# Fitting a helical minibinder to molybdopterin-guanine dinucleotide biosynthesis protein B

A surface that mixes rings with charges poses an awkward chemical problem. Histidine, tryptophan and proline offer faces to cover, while nearby acids and lysines need water or a polar partner. Our target, molybdopterin-guanine dinucleotide biosynthesis protein B from Pseudomonadota, presents such a site to an 87-residue minibinder.

Target sequence: MKVFGIAGSSGSGKSTLLDQLIPRFVADGLRVAGIKHTHHGFDPDTPGKDSWRMREGGCQNVVLVGARHLTLMRHYPEEKPSPEIGEALSVLPPDTDLVMVEGYKWSDFPKLEIYRPANGKAPLWTDVPGVVAVATDVPEEVSRQTTLPVLNLSDVDAIYAWIRGYLDR

Starting binder: GTKERVLRIFRYVLKAFKKTFYPYKGSKALKPFMALLEKRMKAVIRAFKAVQADGGENLEELAEEFLDAVEGFMVQLPKTKRAIAAQ

All structures and changes in binding described here come from computation, not from measurement.

Initially, binder helix 1 meets target E79, P81 and the backbone of H39. Helix 2 reaches target W106 and D127, while helix 3 runs past target H39, P81, K105, W106 and D108. Every mutation is in the binder, and each variant is built on and compared with the incumbent, the best design so far.

## 1. Y12I+R40V

With Y12I+R40V, the binder likely ranks far below the incumbent. Y12 in helix 1 originally rests against target P81, and R40 in helix 2 against target W106. The variant cannot be placed reliably, so its contacts are unknown. Both replacements are shorter and β-branched, and may fail to reach those rings. The starting design stays.

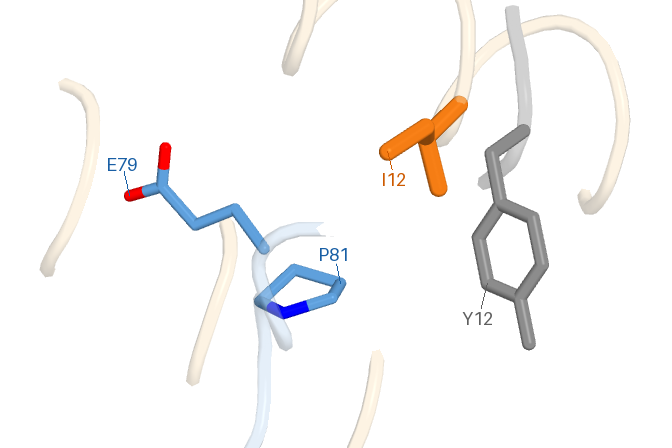
Y12I near target E79 and P81, with the old side chain gray, the new one orange and target residues blue. Throughout, dashed lines are the polar contacts of just the one model drawn; only those that persist from model to model count as bonds in the text.

## 2. E60K+D68Y

E60K+D68Y makes predicted binding much weaker. In helix 3, E60 only grazes target H40, but D68 forms a salt bridge with target K105 and hydrogen bonds with W106. No dependable binding geometry emerges for the variant. Tyrosine cannot replace that charge pair, which makes D68Y the likelier culprit, although the charge reversal at 60 may contribute.

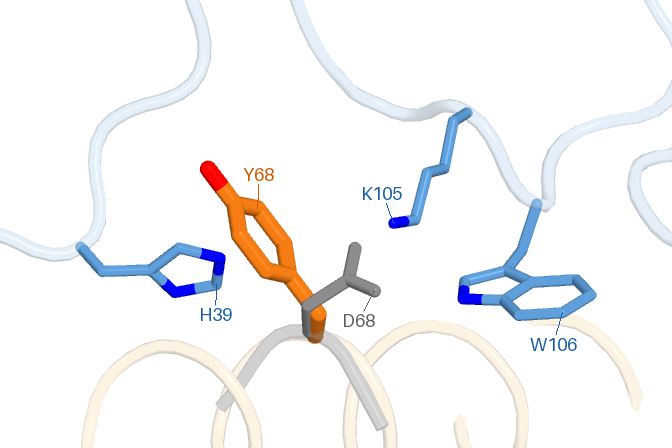
D68Y with target H39, K105 and W106.

## 3. E71D+P78R

With E71D+P78R, the modelled hold on the target tightens. In helix 3, E71 lies against target Y104 and W106, whereas the shorter D71 hydrogen-bonds to target H39. P78 has no lasting contact, but R78 lies along target E84 and hydrogen-bonds to the backbone of S82. Binder E64 also gains packing and a hydrogen bond with target H39, and binder R40 gains a salt bridge with target D127.

Carboxylates can accept hydrogen bonds from histidine, and arginine is a long-reaching donor suited to acidic surroundings. Either mutation could drive the gain, and both are carried forward.

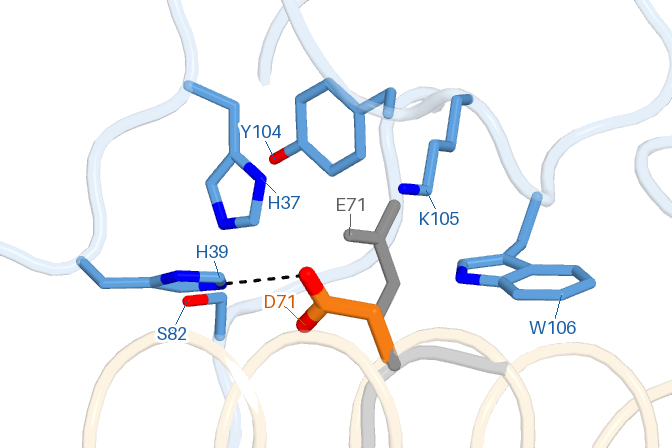
E71D among target H37, H39, S82, Y104, K105 and W106.

## 4. E64D+K79F

With E64D+K79F, the binder is expected to rank below the incumbent. Both positions are in helix 3. D64 keeps a hydrogen bond to target H39, now involving backbone, but loses the packing of E64. F79 hardly reaches target D108, the salt-bridge partner of K79. Binder R5 also loses its bond to the target H39 backbone. Shortening one side chain and neutralizing the other plausibly costs at both sites.

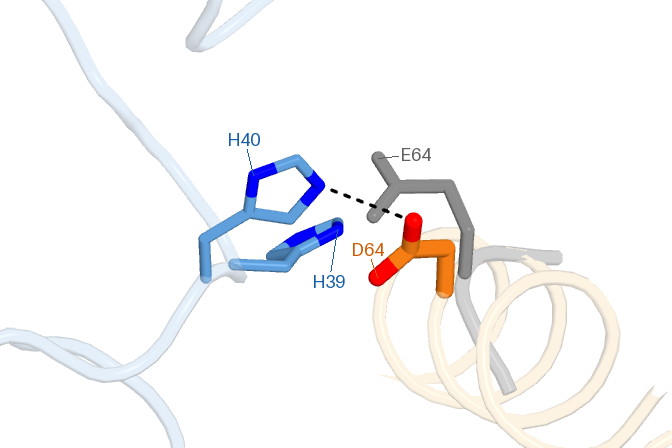
E64D beside target H39 and H40.

## 5. D71A+R78L

D71A+R78L weakens computed binding sharply. A71 cannot hydrogen-bond to target H39 and merely brushes S82 and W106. L78 still lies against target E84 but gives up the bond to the S82 backbone. Binder E64 also loses hold of target H39, and binder Y12 of target K80. The result suggests that polar groups matter at one or both mutated positions.

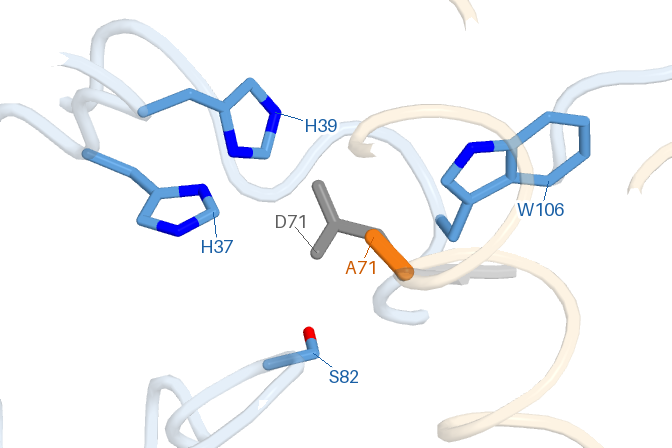
D71A with target H37, H39, S82 and W106.

## 6. V75I+K79Y

With V75I+K79Y, the predicted grip loosens. I75 in helix 3 covers target W106 as V75 does, while Y79 replaces the salt bridge to target D108 with a hydrogen bond. Both aromatic replacements of K79 accompany a decline, suggesting that D108 prefers a positive partner, though neither is tested alone.

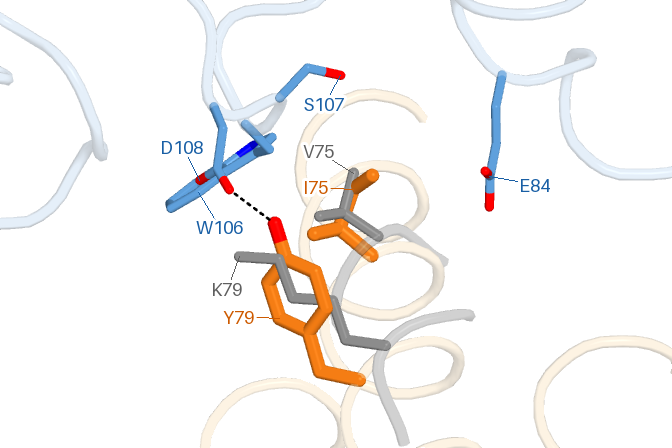
V75I+K79Y near target E84, W106, S107 and D108.

## 7. V70L+D71F

V70L+D71F likely puts the binder far below the incumbent. In helix 3, V70 sits against target P81 and D71 bonds to target H39. The variant has no trustworthy modelled placement. Both side chains grow, and phenylalanine cannot supply the aspartate's hydrogen bond, so crowding and lost polarity are both plausible causes.

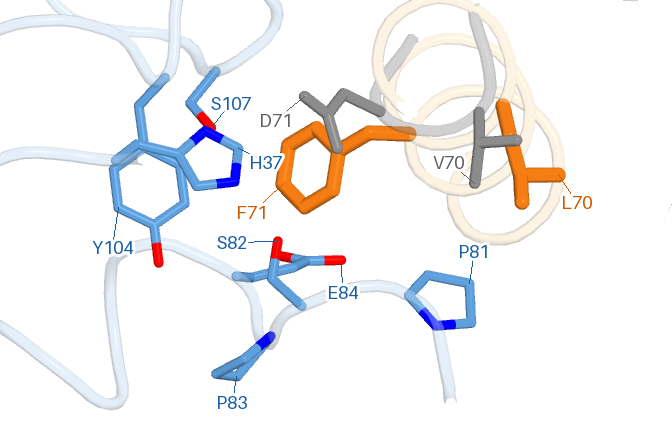
V70L+D71F among target H37, P81, S82, P83, E84, Y104 and S107.

## 8. Y12T+E64N

Y12T+E64N is predicted to make binding weaker. Y12 covers target K80 and P81, whereas T12 finds no consistent partner. N64 makes only glancing contact with target H39, in place of glutamate's packing and hydrogen bond. Both replacements remain polar, so insufficient reach may be the problem.

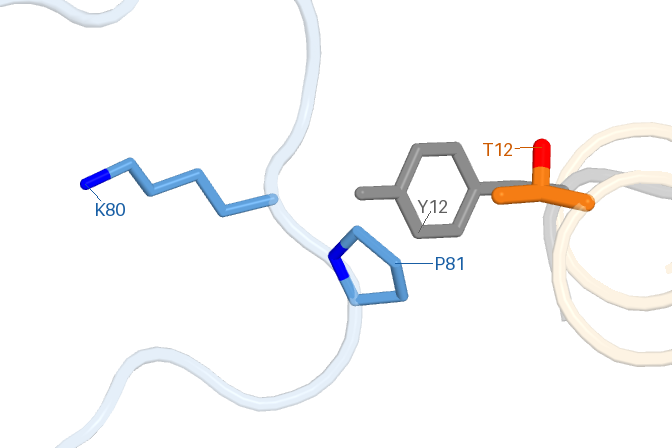
Y12T beside target K80 and P81.

## 9. R8N+G72R

With R8N+G72R, the computed hold becomes firmer. In helix 1, N8 hydrogen-bonds to target E79 where R8 forms a salt bridge. In helix 3, G72 scarcely meets target W106, but R72 lies against it. Arginine suits a tryptophan ring, and replacing glycine may also steady the helix.

Binder I9 gains packing with target K80, and binder D68 with target W106. Meanwhile, binder R5 and K39 lose their salt bridges to target E79 and D127, respectively, and binder R40 leaves target W106. A design can thus improve while shedding salt bridges. The credit cannot be divided, and both mutations join the incumbent.

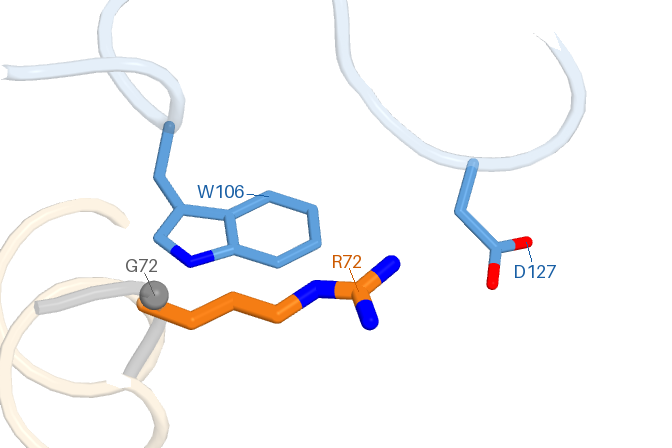
G72R with target W106 and D127.

## 10. R72E+M74E

With R72E+M74E, the binder is expected to fall well below the incumbent. E72 still contacts target W106, while position 74 in helix 3 shifts from target P81 to S82. Glutamate is a poor substitute for methionine against a nonpolar proline ring. Two added acids may also be unwelcome at a site that already carries several.

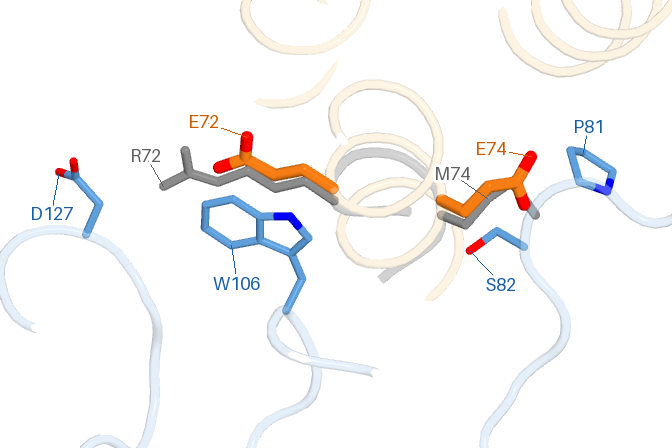
R72E+M74E near target P81, S82, W106 and D127.

## 11. E4I+R78I

E4I+R78I makes modelled binding far weaker. E4 in helix 1 only skims target E79, and I4 has no regular contact. I78 stays against target E84 but cannot form the salt bridge that R78 makes in this incumbent. Binder R5 regains its salt bridge to target E79, yet binder N8 loses its bond there, and binder I9 leaves target K80 and P81. As with leucine, hydrocarbon alone seems inadequate at 78.

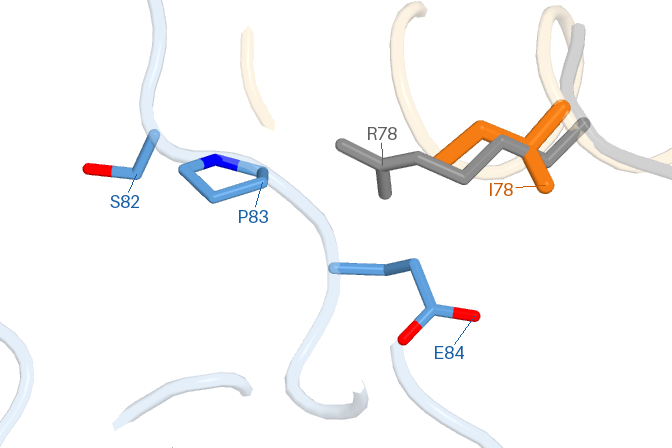
R78I beside target S82, P83 and E84.

## 12. Y12F+E64K

With Y12F+E64K, the predicted hold loosens greatly. The incumbent uses Y12 against target K80 and P81, and E64 against target H39, but the variant's position on the target is uncertain. Phenylalanine removes only a hydroxyl, whereas lysine reverses a charge and removes a hydrogen-bond acceptor. Chemistry therefore casts more suspicion on E64K.

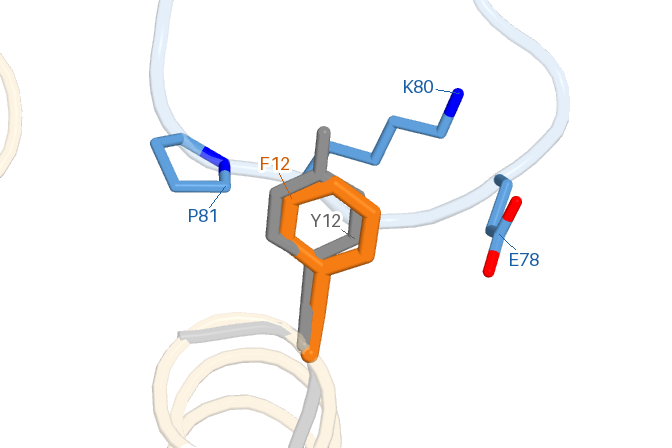
Y12F, with the variant overlaid on the earlier design's pose, near target E78, K80 and P81.

## 13. R5L+I9L

R5L+I9L likely ranks the binder below the incumbent. In helix 1, L5 retains contact with target E79 but lacks arginine's hydrogen bond to the target H39 backbone. L9 meets target E79, K80 and P81 just as I9 does. The distant salt bridge between binder R78 and target E84 also disappears. Lost polarity at 5 or altered shape at 9 could be responsible.

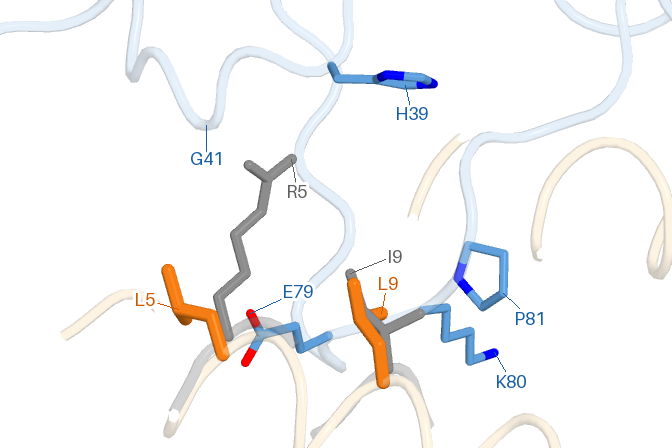
R5L+I9L among target H39, G41, E79, K80 and P81.

## 14. E61M+D68L

E61M+D68L is expected to make binding much weaker. E61 in helix 3 is only marginally in contact with target K121, while D68 pairs with target K105 and both bonds to and lies against W106. The variant yields no reliable docked structure. Leucine, like tyrosine earlier, removes the carboxylate, strengthening the inference that it matters.

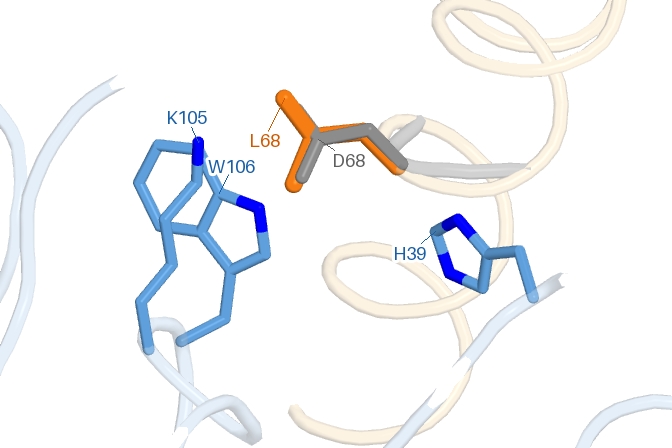
D68L, with the variant overlaid on the earlier design's pose, near target H39, K105 and W106.

## 15. L67Y+R72Y

With L67Y+R72Y, the modelled grip slackens. The new tyrosines in helix 3 keep their predecessors' partners, target H39 for position 67 and W106 for 72, but binder E64 no longer packs against target H39. A bulkier 67 may disturb that neighbour, or the positive charge at 72 may be missed. The contacts do not settle which.

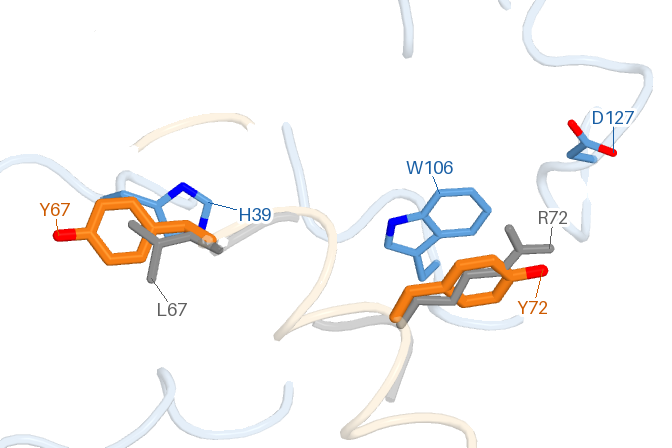
L67Y+R72Y with target H39, W106 and D127.

## 16. R5K+Y12F

With R5K+Y12F, the binder likely ranks alongside the incumbent, which is retained. K5 stays against target E79 without bonding to the H39 backbone, and F12 still covers target K80 and P81. Neither that bond nor the tyrosine hydroxyl appears essential. This points to E64K as the main problem in variant 12, and suggests that the lost bond alone does not explain variant 13.

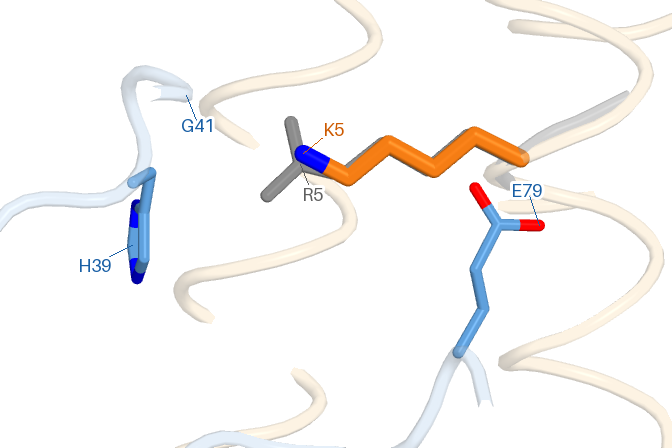
R5K near target H39, G41 and E79.

## What this target wants from a binder

The best design is variant 9, carrying R8N+E71D+G72R+P78R. It is predicted to bind far better than the start, with a confidently modelled interface.

Final binder: GTKERVLNIFRYVLKAFKKTFYPYKGSKALKPFMALLEKRMKAVIRAFKAVQADGGENLEELAEEFLDAVDRFMVQLRKTKRAIAAQ

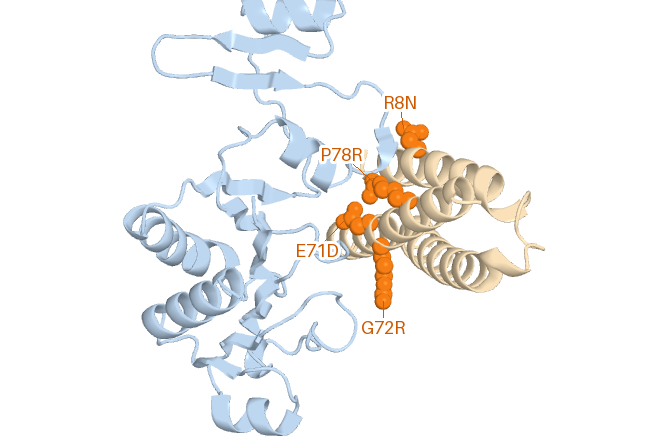
The whole final complex, with the target pale blue, the binder pale orange and side chains that differ from the start shown as orange spheres.

Because mutations come in pairs, preferences at single positions remain inferences. Along binder helix 3, the predictions favor E64 and D71 as hydrogen-bond partners for target H39, with L67 alongside, and an acid at 68 for target K105 and W106. They favor R72 and V75 against target W106, nonpolar V70 and M74 against target P81, and positive side chains at 78 and 79 for target E84 and D108.

In binder helix 1, they favor an aromatic ring at 12 and isoleucine at 9 over target K80 and P81. Target E79 takes a hydrogen bond from binder N8 and contact from a long, basic residue at 5.

The predictions argue against shortening binder residues 12 or 64, reversing the charge at 64, and placing acids together at 72 and 74. Above all, they discourage trading the charged groups at 68, 71, 78 and 79 for hydrophobic or aromatic ones, even where the replacement still touches the target.